The target was Stage V sporulation protein S, a bacterial protein: METLRVSGKSRPNSVAGAIAALLRSQGEVEVQAIGPAAVNQAVKAIAIARGYIAPDNLDLLVKPAFVKLDLESEERTALRFTIKSQPLDS

The starting design was an antibody Fv, with heavy (H:) and light (L:) chains each numbered sequentially and target residues left unprefixed: VH: EVQLQQSGPELVKPGASVKVSCKASGYTFTDHFMYWVKQSHGKSLEWIGYIGPKSGATSYNQKFKGKATLTVDKSSSTAFMHLNSLTSEDSAVYYCARSDDDDYITLAYWGQGTSVTVSS VL: DIVLTQSPASLAVSLGQRATISCKASQSLLNHNENLLNWYQQKPGQPPKLLIYAASNLESAIPARFSGSGSGTDFTLNIHPVQEEDAATYYCQQILTTPSTFGGGTKLEIK

The two are predicted to dock like this:
Amino acid sequence: METLRVSGKSRPNSVAGAIAALLRSQGEVEVQAIGPAAVNQAVKAIAIARGYIAPDNLDLLVKPAFVKLDLESEERTALRFTIKSQPLDS
Amino acid sequence: EVQLQQSGPELVKPGASVKVSCKASGYTFTDHFMYWVKQSHGKSLEWIGYIGPKSGATSYNQKFKGKATLTVDKSSSTAFMHLNSLTSEDSAVYYCARSDDDDYITLAYWGQGTSVTVSS
Amino acid sequence: DIVLTQSPASLAVSLGQRATISCKASQSLLNHNENLLNWYQQKPGQPPKLLIYAASNLESAIPARFSGSGSGTDFTLNIHPVQEEDAATYYCQQILTTPSTFGGGTKLEIK
């Protein structure tokens, strides 16, 4: 499963494009965000990705979770979003 | 410090295959997609596809499906593009490129290019 | 595929003057208040260099004499004042749809 790391400076459209690409090719992707600004960008990106995959008759489901990341020998709390594609109900 | 070092020029005959390498350094290889771009002499750039180096997930421009195969070796931080059944239309400079630090689809870091020349 | 049409194909500009390069898209590149268009500079024997992302945002370390504008289908790269090192070919790229596509390029010469 590919992992996309998102920061508070990440552009939601760009992250959304990457989410959509991986959902089309692999059916799944993981997004990680540290802190509230990054979480905001990640959630926006997930919402935008729904629009990108809808023409492919796809939607997505997301499972958020807390994770600990080893950064510079210090553990920091992050959110992980596990994203899986599903058929679009029309 | 992000550096993408590509393999050297290739002079090959029609019908042969070539494998272009792109060795990455200065960043965590598995954190960013690797893109490949073709540039024929005197022409514009063509997006070939990308590979996600953690899982090996690929996406191809339909034009290059069956022509190009993208792979990675995580242990050497190296991406590869294999071109098969070469014709004169495949003669070009090929680039690997990595996305920007906070952007997965904007190509901010480029290799020096690998010239592939197909001649009889 | 989204077609990007650049004009002019080439131009020659006097040192210190303004160069204006156009990129027109076959469909709107505007998505959620962002225009998904990038500009690159390429000098002979070198890879492309990212100048501008999202139509108008200057990439780190790029001089302020480069600017991007436009929205939807019509975009412009401006270089003012033009310097000798700006002699290059300039490409626009759309990243809205897969495959991503590039314009045909505009060659800038200093006269």

All structures and changes in binding described here were computed, not measured.

The first variant placed H:S55G + L:Y53L on the binder, and predicted binding fell relative to the starting design. H:S55, in CDR-H2, had packed against E2 and hydrogen-bonded to it through both backbone and side chain, while the framework residue L:Y53 had rested against R11. Glycine removed the serine hydroxyl and leucine replaced a broad ring, so either could have been responsible. The variant could not be placed reliably on the target, and the starting sequence remained the working design.

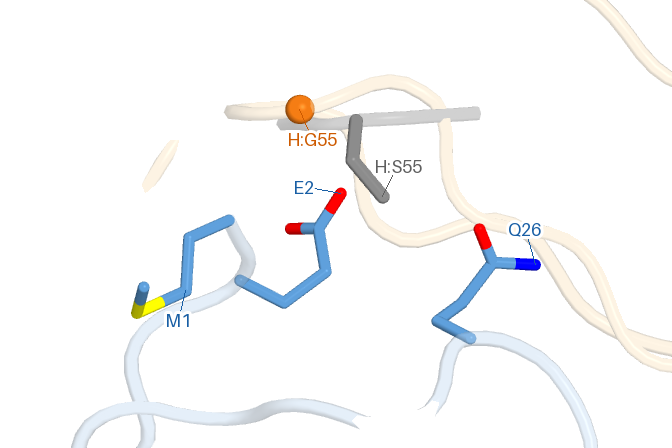
H:S55G is shown near M1, E2 and Q26, with the old side chain gray, the new one orange and target residues blue, as in all the close-ups. These views use one predicted model apiece and draw its polar contacts as dashes; the text counts only contacts that most of the models share.

Swapping in H:T106I gave a much weaker predicted binder, with no dependable binding geometry. In CDR-H3, the threonine had hydrogen-bonded to R11, an arginine in a target loop. Isoleucine is also β-branched but has no hydroxyl, which suggested that R11 favored a polar partner here.

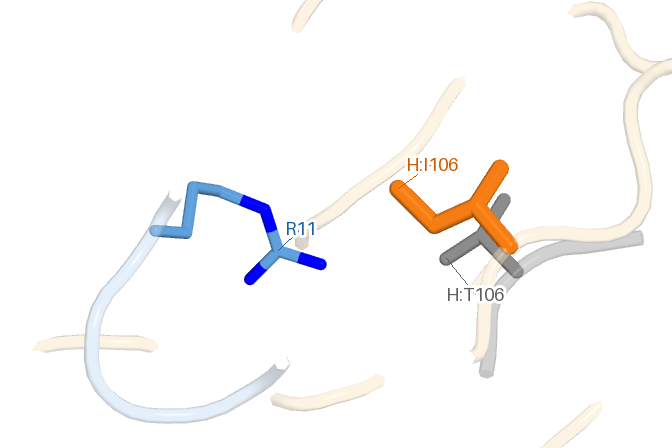
H:T106I is shown beside R11.

The computed outcome for H:F33I was strongly negative for binding. The phenylalanine in CDR-H1 had covered a hydrophobic patch formed by L4, on a strand, and A18 and L22, on a helix. Isoleucine is nonpolar too, but shorter, and in these surroundings it may have left the patch poorly filled. The modelled complex was too uncertain to confirm this.

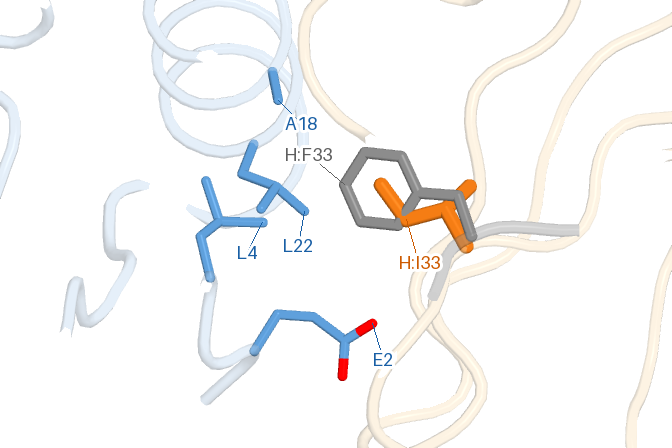
H:F33I, overlaid on the earlier complex, is shown with E2, L4, A18 and L22.

With H:T106I + L:T98R on the binder, predicted binding dropped far below that of the working design, and no trustworthy complex emerged. L:T98, in CDR-L3, had only grazed R24, and arginine there would bring like charges together. However, H:T106I had been very damaging alone, so the effect of the arginine could not be judged.

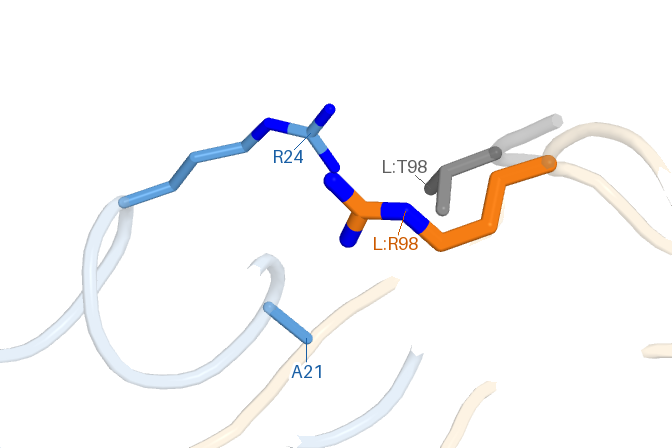
L:T98R is shown near A21 and R24.

Introducing H:S55Y + H:Y104L left a far weaker binder in the prediction, its position on the target unresolved. H:Y104, in CDR-H3, had packed on L4 and A18 and hydrogen-bonded to the backbone of R5, while its own backbone bonded to S14. Leucine could offer hydrophobic surface, but neither the reach nor the hydroxyl of tyrosine. The bulky ring at H:55 may also have disturbed the fit against E2, and the two effects were inseparable.

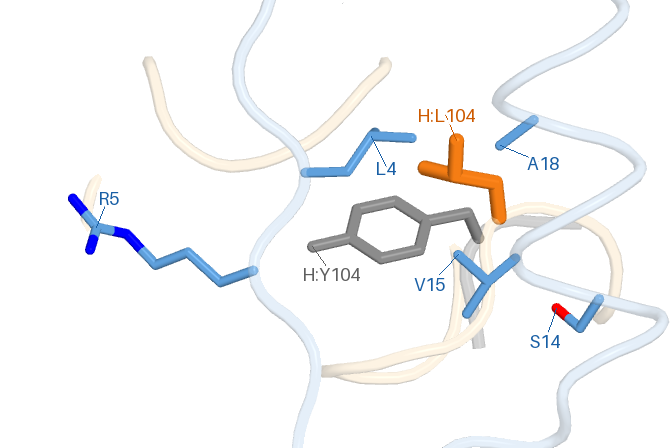
H:Y104L, overlaid on the earlier complex, is shown with L4, R5, S14, V15 and A18.

For H:G52Y + H:D103L, the computed effect on binding was sharply unfavorable. H:D103, in CDR-H3, had formed a salt bridge with R11 and a hydrogen bond with S14, neither of which a leucine side chain can make. H:G52, in CDR-H2, had lain just within reach of E2, where tyrosine might have been crowded. With no reliable structure for the variant, both explanations remained possible.

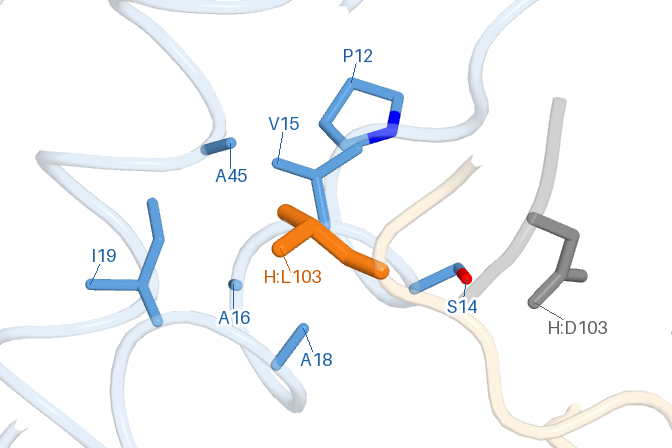
H:D103L, overlaid on the earlier complex, is shown with nearby target residues including S14, V15 and A18.

Placing L:N57P + L:T98Y on the binder raised predicted binding, and this variant became the working design. Position L:57, in CDR-L2, had no persistent target contact before or after, and the new tyrosine, like the threonine, only brushed R24.

The visible changes lay in the heavy chain. H:F33 traded packing on A18 for E2, H:Y104 reached V15, and the H:T58 backbone bonded to S25, while H:K54 lost its backbone bond to E2 and H:D103 its packing on S14. The pair may have shifted how the antibody sat, but neither substitution could be credited individually.

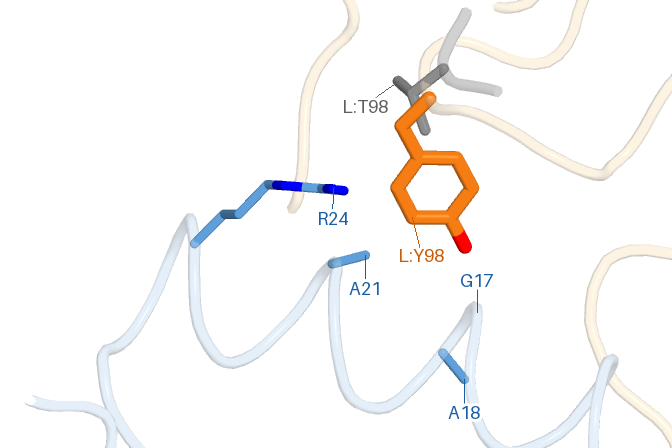
L:T98Y is shown with G17, A18, A21 and R24.

Swapping in L:L96R produced a stronger predicted binder, and the substitution was carried forward. At this CDR-L3 position, leucine and arginine alike made only marginal contact with Y52 of the target. A charged side chain may have suited the edge of the interface better, but the contacts did not explain the gain.

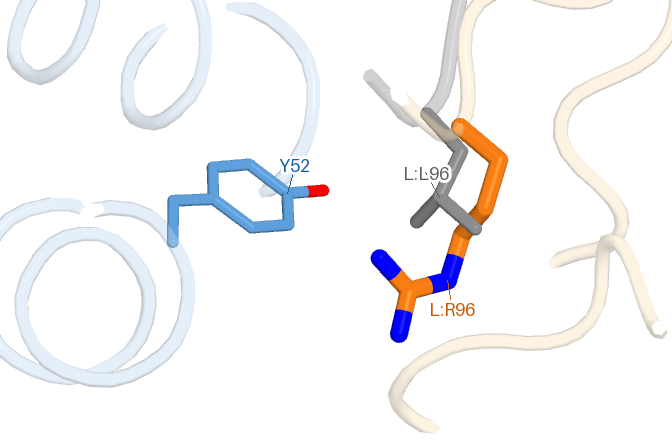
L:L96R is shown near the target's Y52.

Computed against the updated working design, H:F33I + H:T106I was strongly negative for binding and yielded no credible complex. The pair removed both the ring that packed on E2, L4 and L22 and the hydroxyl that bonded to R11. Each substitution had been costly in the starting design, and the light-chain changes did not rescue the combination.

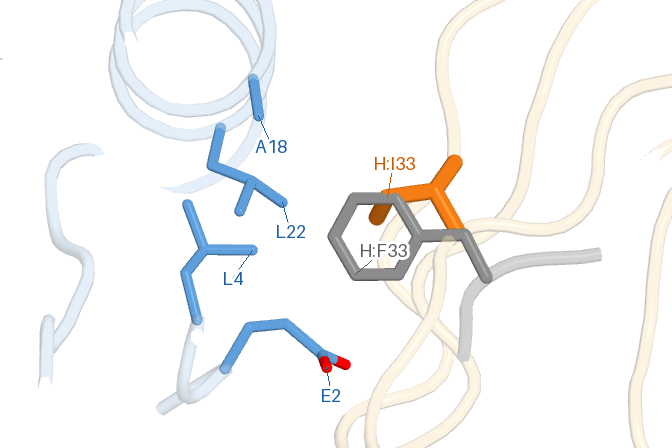
H:F33I is shown with E2, L4, A18 and L22.

With L:H32M + L:A54E on the binder, predicted binding fell steeply. L:H32, in CDR-L1, had packed against the helical residue I48, and a flexible methionine may have replaced its flat ring poorly. L:A54, in CDR-L2, had sat at the fringe of R11. Glutamate might have complemented that arginine, but could also have repelled the acidic residues already around it. The uncertain structure could not distinguish these possibilities.

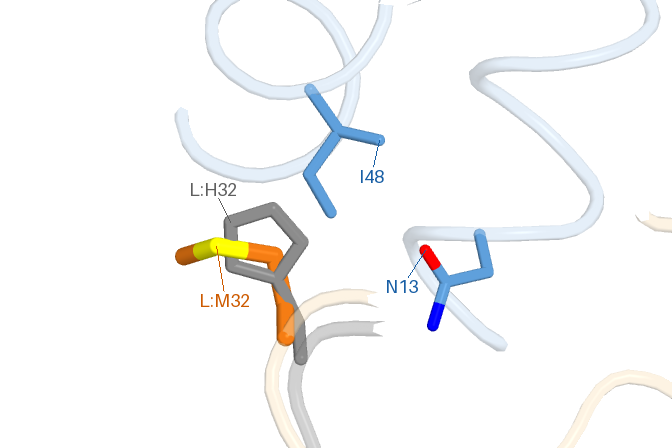
L:H32M is shown with N13 and I48.

Exchanging serine for asparagine, H:S55N, gave a weaker predicted binder. Asparagine kept the packing and backbone hydrogen bond to E2, packed on M1 and bonded to the M1 backbone, but lost the side-chain bond to E2. Neighboring H:G56 and H:A57 also engaged E2, whereas H:D102 lost its backbone bond to S10. The new contacts evidently did not compensate, suggesting that the small serine was the better match for E2.

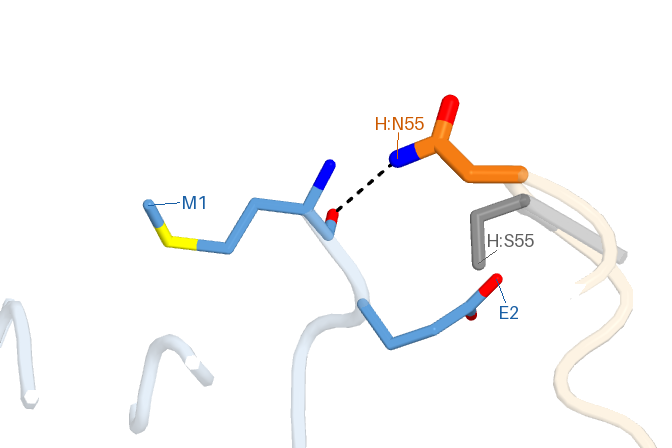
H:S55N is shown with M1 and E2.

The computed outcome for H:T106I, now alone in the improved working design, was again heavily negative. This time the complex could be interpreted. The hydrogen bond to R11 was gone and isoleucine scarcely reached the arginine, although H:D103 regained packing on S14. Since threonine and isoleucine are similar in shape, this strengthened the inference that the hydroxyl mattered.

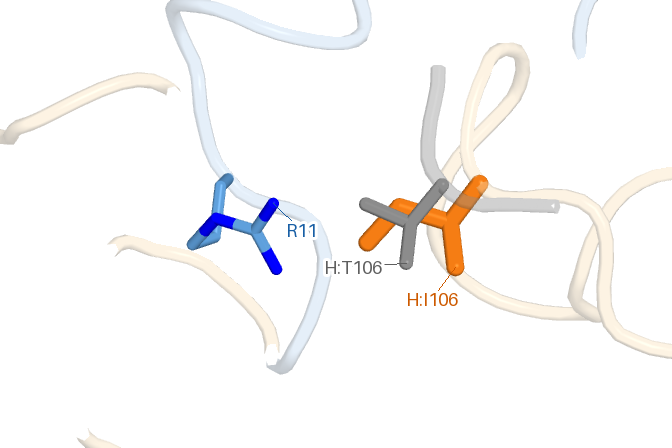
H:T106I is shown with R11.

Placing H:D31P + H:G52I on the binder lowered predicted binding. H:D31, in CDR-H1, had formed a salt bridge with R5, whereas proline made no lasting contact. Isoleucine at H:52 packed on E2 and L22, but H:F33 lost its hold on E2 and L4, and H:K54 exchanged its hydrogen bond to T3 for packing on E2. The added bulk may have displaced existing contacts, though its effect could not be separated from the loss of the salt bridge.

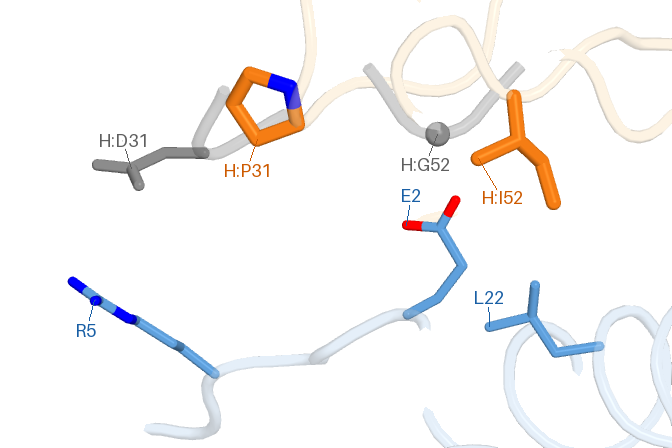
H:G52I and H:D31P are shown with E2, R5 and L22.

Swapping in H:S55L + H:T58I made the binder much weaker in the prediction and left its placement uncertain. Both CDR-H2 residues went from small and polar to larger and hydrophobic. Leucine could not reproduce the serine's side-chain bond to E2. H:T58 had bonded to S25 through its backbone, so any harm from isoleucine was probably indirect, perhaps through the shape of the loop.

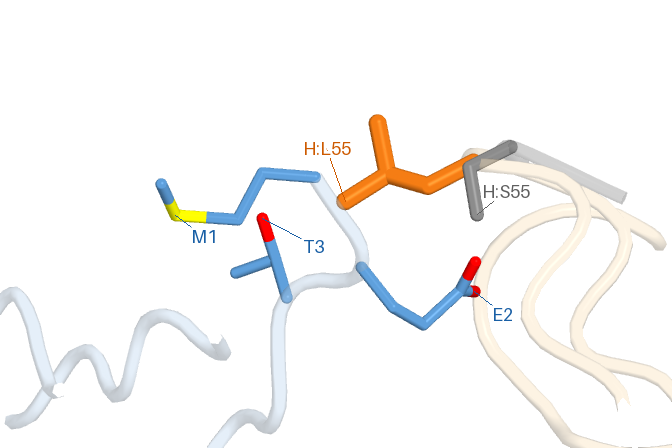
H:S55L, overlaid on the earlier complex, is shown with M1, E2 and T3.

For H:S99G, the computed result was negative for binding. Neither serine nor glycine at this position, at the base of CDR-H3, made steady contact with the target. Even so, H:F33 lost its packing on E2 and H:Y104 its packing on V15. Glycine frees both space and backbone motion, and may have let the neighboring residues settle less favorably.

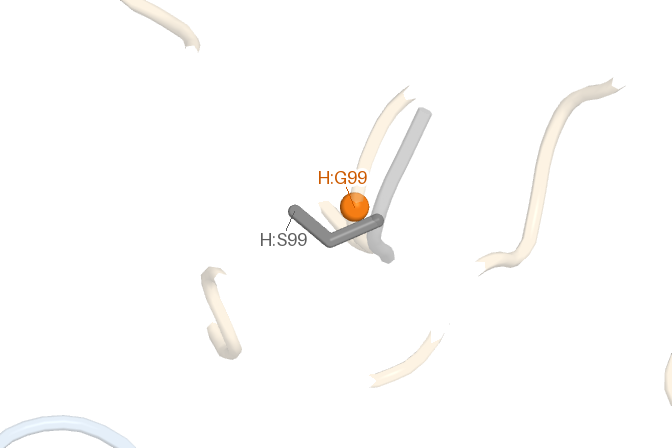
H:S99G is shown, with no target residue near enough to be drawn.

With H:F33I + H:S99G together on the binder, predicted binding rose, and the pair entered the working design. Isoleucine kept only the L22 contact of the phenylalanine, and glycine still lay away from the target. In CDR-H2, however, H:Y50 gained hydrogen bonds to R24 and the backbone of A21, and H:K54 packed on E2. The bonds from H:T58 to S25 and from H:Y104 to S14 were lost, as was the packing of H:D102 on K9.

Each substitution had been unfavorable alone, although H:F33I had been isolated only in the starting design. Together, the smaller residues may have let the loops reseat and brought H:Y50 closer to the helix.

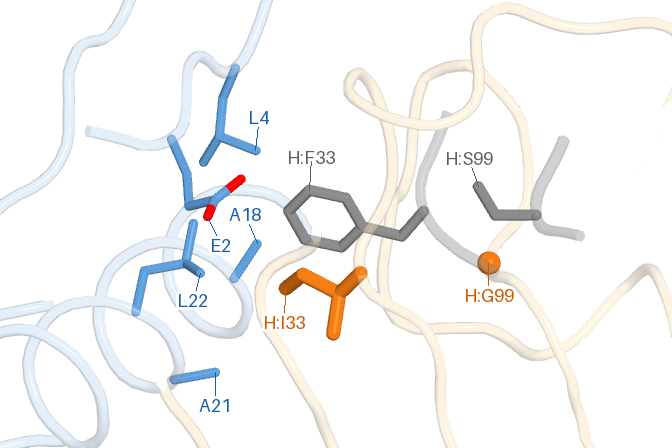
H:F33I and H:S99G are shown with E2, L4, A18, A21 and L22.

This variant was the best overall, carrying H:F33I + H:S99G + L:N57P + L:L96R + L:T98Y. Its interface was modelled with confidence, and its predicted binding was far better than that of the starting design.

Its sequence was: VH: EVQLQQSGPELVKPGASVKVSCKASGYTFTDHIMYWVKQSHGKSLEWIGYIGPKSGATSYNQKFKGKATLTVDKSSSTAFMHLNSLTSEDSAVYYCARGDDDDYITLAYWGQGTSVTVSS VL: DIVLTQSPASLAVSLGQRATISCKASQSLLNHNENLLNWYQQKPGQPPKLLIYAASPLESAIPARFSGSGSGTDFTLNIHPVQEEDAATYYCQQIRTYPSTFGGGTKLEIK

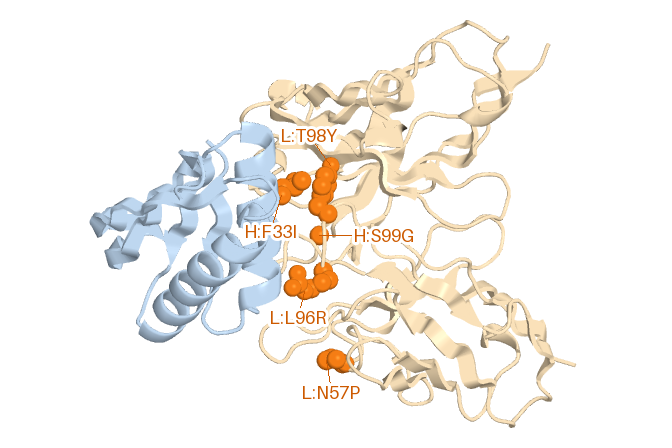
The final complex is shown with the target pale blue, the binder pale orange and the side chains that differ from the start as orange spheres.

The predictions favored a binder that surrounded R11 with polar partners: the hydroxyl of H:T106, for which the evidence was clearest, and the carboxylates of H:D103 and L:E34, with L:Y53 packed alongside. At the target's N-terminal end, they favored a small hydrogen-bonding serine at H:55 for E2 and retained an aspartate at H:31 for R5.

The hydrophobic patch was covered by H:Y104 on L4 and A18, H:I105 on G17 and A18, and H:I33 on L22, with isoleucine at H:33 favored only alongside glycine at H:99. Farther along the helix, H:Y50 bonded to A21 and R24 and L:Y98 packed on R24. In CDR-L1, L:N31 bonded to N13 and Y52, and the L:H32 ring rested on I48. Many of these positions were changed only in pairs or not at all, so their preferences were less certain.

The predictions argued against replacing the polar partners of R11 and E2 with hydrophobic residues and, more tentatively, against adding bulk at H:52. They favored keeping that polar network intact while adjusting peripheral and loop-supporting positions, where substitutions could behave differently together than alone.